Student: Which surface does this minibinder cover? Its target is the crossover junction endodeoxyribonuclease RusA from Alphaproteobacteria.

The target sequence is: MIQLPWPSSELSGHQSGRWRHKAPIVAKHRAWAKAAAMAAGASEFRGAGDIRVIVTFYPPNRRGDRVNFPNRMKPYFDGIADALKVNDSRFLPSYHFAEPVAGGKVVVVIG

The 66-residue starting binder is: QPLPFEYSPALNRAADIILEGKREERELGRKSPAYEAILRNVNPGEFRVLEDYAADYEAWLRALAQ

A model of the two together, with the target as the first chain:
Amino acid sequence: MIQLPWPSSELSGHQSGRWRHKAPIVAKHRAWAKAAAMAAGASEFRGAGDIRVIVTFYPPNRRGDRVNFPNRMKPYFDGIADALKVNDSRFLPSYHFAEPVAGGKVVVVIG
Amino acid sequence: QPLPFEYSPALNRAADIILEGKREERELGRKSPAYEAILRNVNPGEFRVLEDYAADYEAWLRALAQ
């Protein structure tokens, strides 16, 4: 189980034309997810095939469209893939939406 | 608003390793095995991100102690 900070709203919405201006934010979330996965004891995956990834969103408040929350996850997936030494194309994600908690979080379960 | 640190125990553990590892390197001139493992598995840019997180985490801990 990998618990991560609520991903920045700057990772959602229109990313075309502004991607380079968001690069430090992307890099930060990627590094966070890599370090969190390593510290949680994530180990290198062997074999081929899909890796199931269960994502549960605990938003910081009741604002925002739940359908847009997955749009923020790419840097976190990239960081987890870095830790597992796999390509994130192997990830088969499922998304779940819980009640808000103060500050927000995302919980990621591999397998 | 609540700080993210309540909900990121794995990142906080990494932050603790970095803070203690830097202190130990400064005082003893050597790196702990856990600190070396972080340095070996992240590039300089990633390490800077974790250092920034660790500084904020340390400030949060100090605020809680007050």
């Amino acid at each position: 189980m990998i618990q991560l900070p609520w991903p920045s709203s700057e990772l959602s919405g229109h990313q075309s034309g502004r991607w380079r201006h968001k690069a430090p934010i992307v890099a930060k979330h990627r590094a966070w997810a890599k370090a969190a996965a390593m510290a949680a004891g994530a180990s290198e995956f062997r074999g081929a095939g899909d890796i199931r990834v269960i994502v549960t969103f605990y938003p910081p408040n009741r604002r925002g469209d739940r359908v847009n929350f997955p749009n923020r996850m790419k840097p976190y997936f990239d960081g987890i893939a870095d830790a597992l030494k796999v390509n994130d194309s192997r990830f088969l994600p499922s998304y779940h939406f819980a009640e808000p908690v103060a500050g927000g979080k995302v919980v990621v379960v591999i397998g | 608003q609540p700080l993210p640190f309540e909900y990121s125990p794995a990142l906080n553990r990494a932050a603790d390793i970095i803070l203690e590892g830097k202190r130990e390197e400064r005082e003893l001139g050597r790196k702990s095995p856990a600190y070396e493992a972080i340095l070996r598995n992240v590039n300089p840019g990633e390490f800077r991100v974790l250092e920034d997180y660790a500084a904020d985490y340390e400030a949060w801990l100090r605020a809680l102690a007050q």

Tutor: It covers a target helix from K28 to A39, the strand carrying Q3 and P5, and a patch around V101 and K105. The binder meets them with its opening loop and three helices. All structures and binding outcomes here are computed rather than measured.

Student: What does V49→I do in the binder's third helix?

Tutor: This variant is predicted to bind better than the start. Valine rests against target K28 and A31, and isoleucine keeps both while also reaching A27. Its extra carbon probably extends the nonpolar contact while preserving the branched shape. I49 is carried forward in the running best.

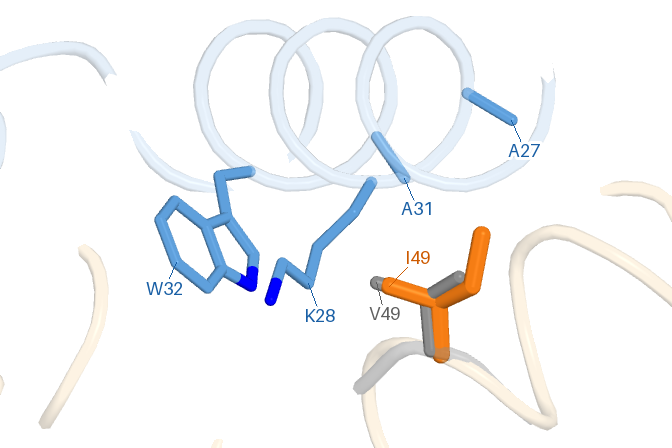
V49→I is shown with the old side chain gray, the new one orange, and target A27, K28, A31 and W32 blue. These views use one predicted model apiece and draw its polar contacts as dashes; a bond that most other predictions lack is treated as absent in the text.

Student: And P4→N, in the opening loop?

Tutor: The calculation favors it, so N4 joins the running best. Proline lies against target G103, whereas asparagine hydrogen-bonds to the backbone of target A102. An amide suits exposed backbone, though releasing proline's constraint on the loop may also help.

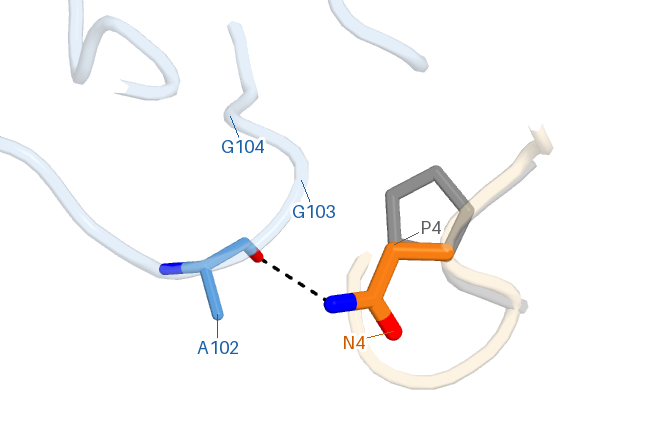
P4→N is shown beside target A102, G103 and G104.

Student: How about L11→M/N41→Q, in the first and second helices?

Tutor: The pair is predicted to bind worse and is dropped. Methionine retains leucine's contacts with target P5 and W32 and adds A36. Glutamine, like asparagine, touches target M38 and makes a backbone hydrogen bond to K34. These contacts don't explain the decline, and this variant alone cannot separate the mutations.

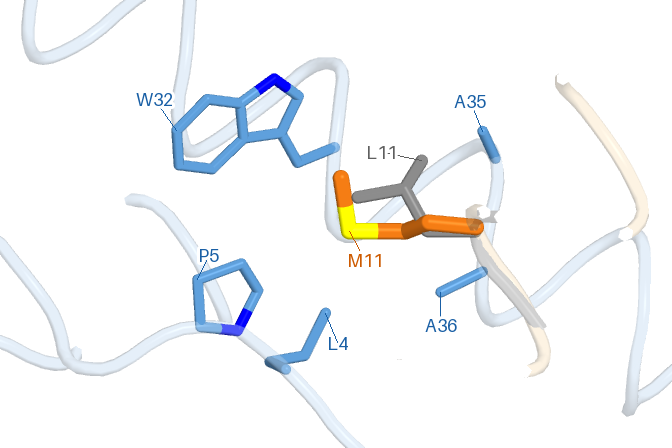
L11→M is shown among target L4, P5, W32, A35 and A36.

Student: What happens with N41→S alone?

Tutor: Predicted binding is about the same, and N41 stays. Serine preserves both the backbone hydrogen bond to target K34 and the contact with M38. A bond made through the main chain plausibly depends little on which small polar side chain is attached.

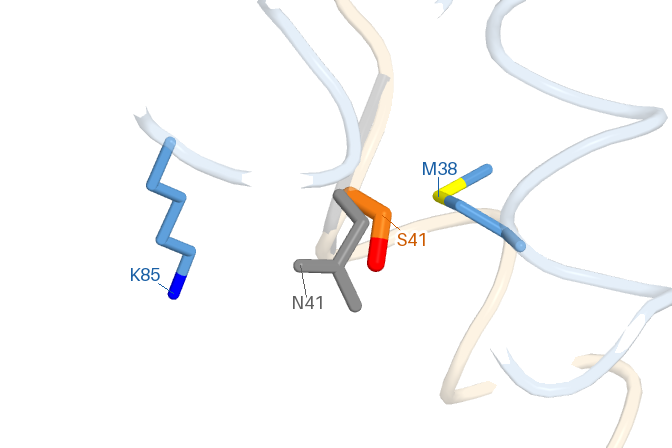
N41→S appears with target M38 and K85.

Student: What if the loop's amide is lengthened, with N4→Q?

Tutor: The calculation has no real preference, so the running best keeps N4. Glutamine gives up the hydrogen bond to target A102 and instead leans on A102 and G103. That particular bond therefore seems replaceable.

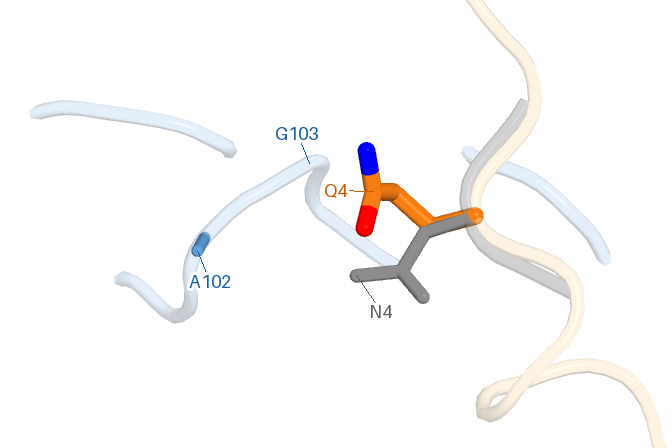
N4→Q is drawn next to target A102 and G103.

Student: How does A37→K fare, in the second helix?

Tutor: It leaves predicted binding essentially unchanged and is not kept. Alanine has no consistent contact with the target, and lysine only grazes target M38. The position probably lies too near the edge of the interface for that added reach to matter.

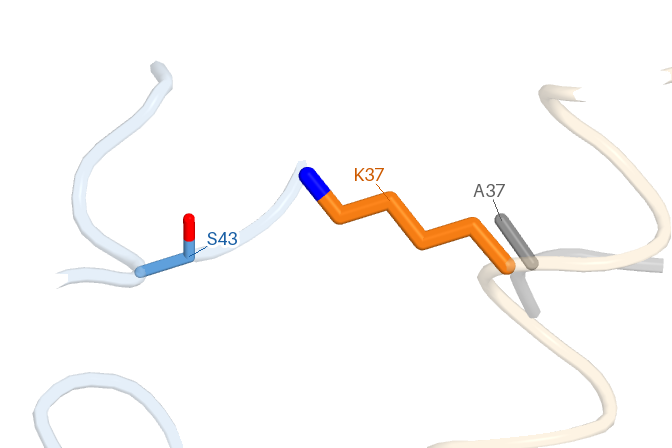
A37→K is shown with target S43.

Student: Back in the loop, what about N4→D?

Tutor: This mutation is disfavored, and N4 remains. Aspartate touches target G103 but lacks the hydrogen bond to A102. Since glutamine manages without that bond, its loss is unlikely to be the whole reason. The site may prefer a neutral amide: both amides reach A102, while proline and aspartate meet only G103.

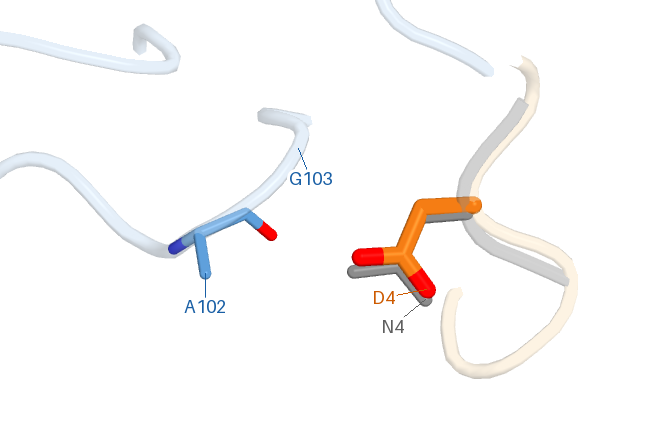
N4→D appears beside target A102 and G103.

Student: What does L50→E do in the third helix?

Tutor: It is predicted to bind far worse, so leucine stays. L50 sits against target A35, whose methyl group offers nothing to compensate a buried charge. That is a likely cause, but the variant cannot be placed reliably on the target, so glutamate's contacts are unknown.

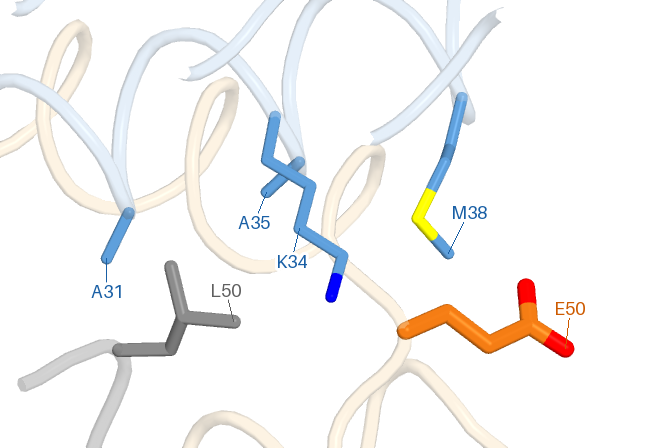
L50→E is overlaid on the earlier design's pose, with target A31, K34, A35 and M38.

Student: And E46→D/Y53→W, in that same helix?

Tutor: The calculation strongly disfavors the pair, and neither is kept. E46 touches target A31 and K34 and forms a salt bridge with K34, despite the nearby negative charge of D82. The shorter aspartate retains only A31. Tryptophan keeps tyrosine's contact with target W32 and adds P5, while binder L3 loses its own contact with P5. The missing salt bridge, crowding by the larger ring, or both could be responsible.

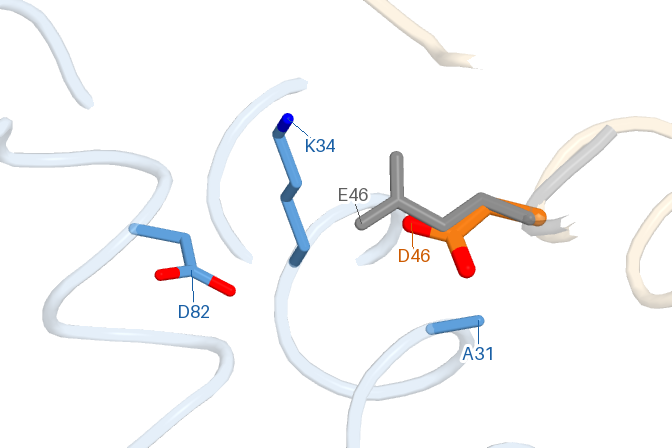
E46→D is shown with target A31, K34 and D82.

Student: What comes of A14→R, in the first helix?

Tutor: Predicted binding is much worse, so A14 stays. Alanine only brushes target A35 and A39, while arginine settles against A39. That contact alone doesn't explain the drop. Possibly a long, charged side chain is hard to accommodate so close to the target's nonpolar helix face.

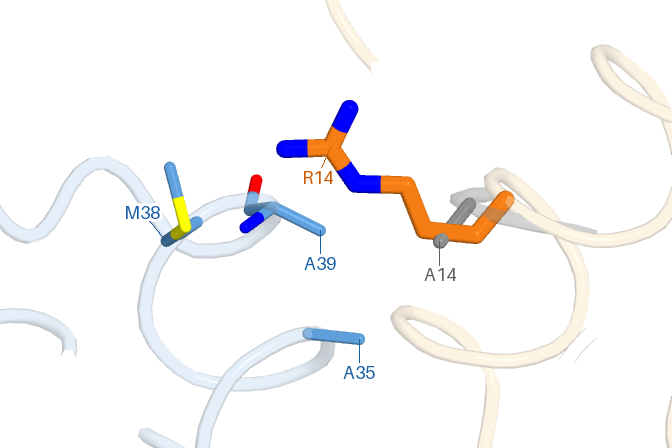
A14→R is drawn with target A35, M38 and A39.

Student: How about L3→P/L50→P, in the opening loop and third helix?

Tutor: This variant is heavily disfavored and is set aside. In the running best, L3 lies against target P5 and W32, and L50 against A35. With the prolines, no dependable binding arrangement emerges. Proline could disrupt the helix or reshape the loop, but the two effects cannot be separated here.

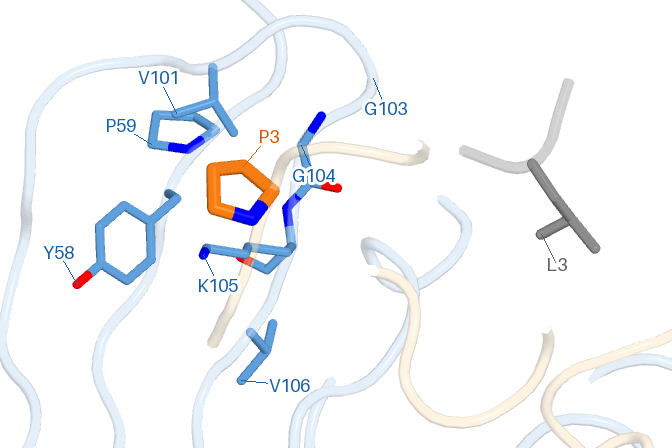
L3→P is overlaid on the earlier design's pose, with target residues including V101, G103 and K105.

Student: What about S8→K/N41→Y, in the loop and second helix?

Tutor: Together they are predicted to bind far worse, and the running best stands. Lysine adds target L4 to serine's contact with P5. Tyrosine keeps the backbone bond to target K34 and the M38 contact, and also presses on K34 and A83. Elsewhere, binder N4 gains target G103, and binder A10 gains target A39. The added contacts don't explain the result, and they show that touching more of the target need not improve a prediction.

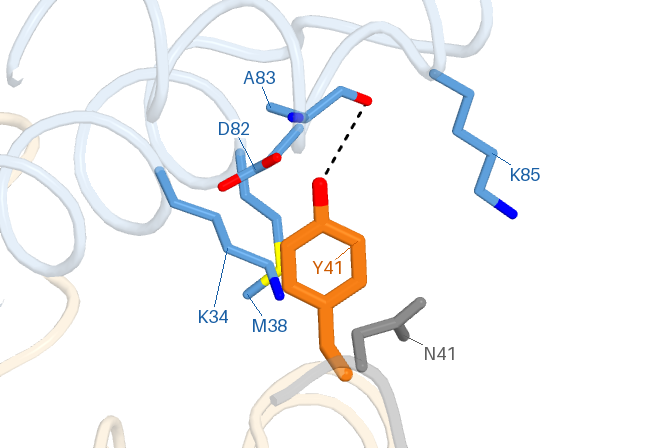
N41→Y appears among target K34, M38, D82, A83 and K85.

Student: How does the loop mutation Y7→M compare?

Tutor: It comes out about level in the calculation and is not adopted. Methionine lies against target V101 and K105 just as tyrosine does, suggesting that neither the aromatic ring nor its hydroxyl is essential here.

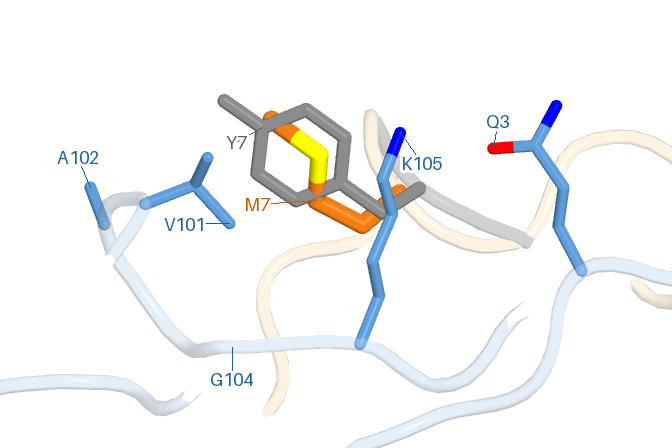
Y7→M is shown with target Q3, V101, A102, G104 and K105.

Student: What does L11→M do on its own?

Tutor: It is predicted to bind worse, so L11 stays. Methionine keeps target W32 and gains A36, but here loses P5. This mutation could thus account for the decline of L11→M/N41→Q. Because the P5 contact survives in that pair, the shared cause may be that branched leucine fits this site more snugly than flexible methionine.

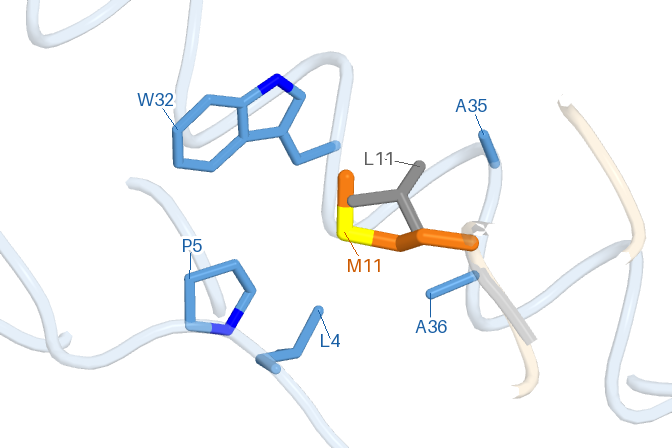
L11→M is drawn beside target L4, P5, W32, A35 and A36.

Student: And Y7→L/S8→F, side by side in the loop?

Tutor: The calculation favors this variant, and both mutations enter the running best. Leucine keeps target K105 but gives up V101. Where serine touches only target P5, phenylalanine spans L4, P5 and K105. In the binder's first helix, A10 gains a backbone hydrogen bond to target Q3, while R13 and A14 settle against target A39 and A35, respectively. The ring plausibly supplies a broader nonpolar surface against the strands, but neither mutation appears alone, so the credit belongs to the pair.

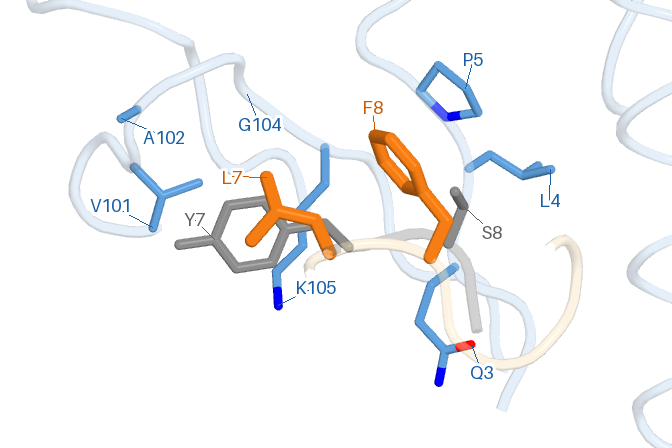
Y7→L/S8→F is shown with target residues including Q3, L4, P5, V101 and K105.

Student: What is the effect of L11→E in that background?

Tutor: The variant is predicted to bind much worse and is discarded. Leucine now touches target P5, W32 and A36, and glutamate holds only A36. Binder P9 loses target Q3, and binder A10 loses both its bond to Q3 and its contact with A36. New contacts from binder F8 to target Q3 and binder A10 to target A39 apparently don't compensate. A charge in this nonpolar site probably unsettles the neighboring interface.

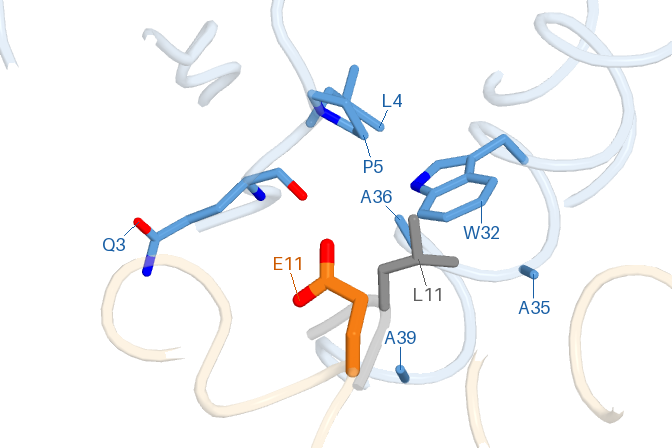
L11→E appears with target residues including Q3, P5, W32, A36 and A39.

Student: How does A10→S/L11→Y fare, in the first helix?

Tutor: It is strongly disfavored, and neither mutation is kept. In the running best, A10 bonds to target Q3 and touches A36, while L11 meets P5, W32 and A36. The variant has no trustworthy placement from which to read new contacts. Tyrosine may be too bulky or serine too polar, and either could contribute.

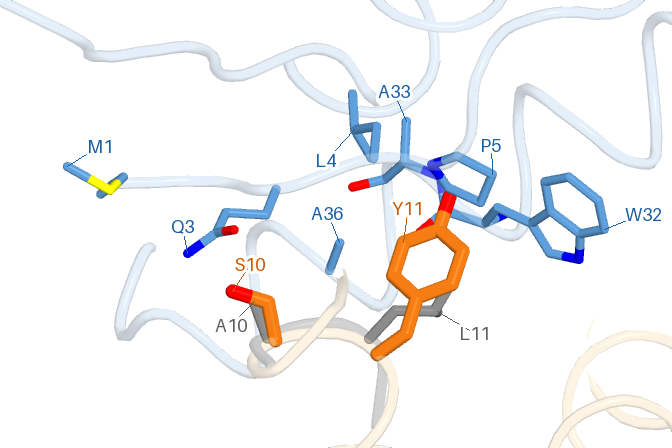
A10→S/L11→Y is shown with target residues including Q3, P5, W32 and A36.

Student: Which design is best overall?

Tutor: The one carrying P4→N/Y7→L/S8→F/V49→I. It is predicted to bind far better than the start, and its interface is modelled with confidence.

Its sequence is: QPLNFELFPALNRAADIILEGKREERELGRKSPAYEAILRNVNPGEFRILEDYAADYEAWLRALAQ

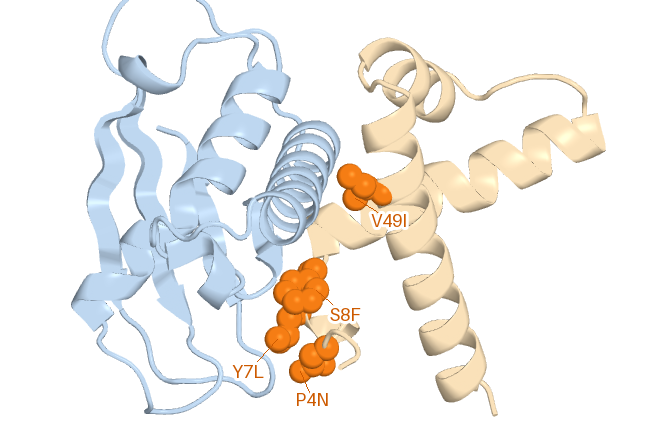
The whole final complex is shown with the target pale blue, the binder pale orange, and side chains that differ from the start as orange spheres.

Student: So what does this target want from a binder?

Tutor: The predictions favor nonpolar coverage of target P5, W32 and the alanine-rich helix face. Binder L3, L11, L50 and Y53 supply much of it, with leucine preferred over methionine or glutamate at 11, and isoleucine over valine at 49. Binder L7 and F8 are favored as a pair, covering target L4, P5 and K105.

Around that core, the predictions favor a neutral amide at binder position 4, near target A102, and alanine over arginine at 14. The best design also keeps binder E46 paired with target K34 and a small alanine at 10, though neither is varied alone. Binder positions 7, 37 and 41 tolerate methionine, lysine and serine, respectively.

The calculations argue against negative charge at binder positions 4, 11 and 50, and against replacing both L3 and L50 with proline. Extra bulk is no general remedy, since several larger side chains add contacts while predicted binding falls.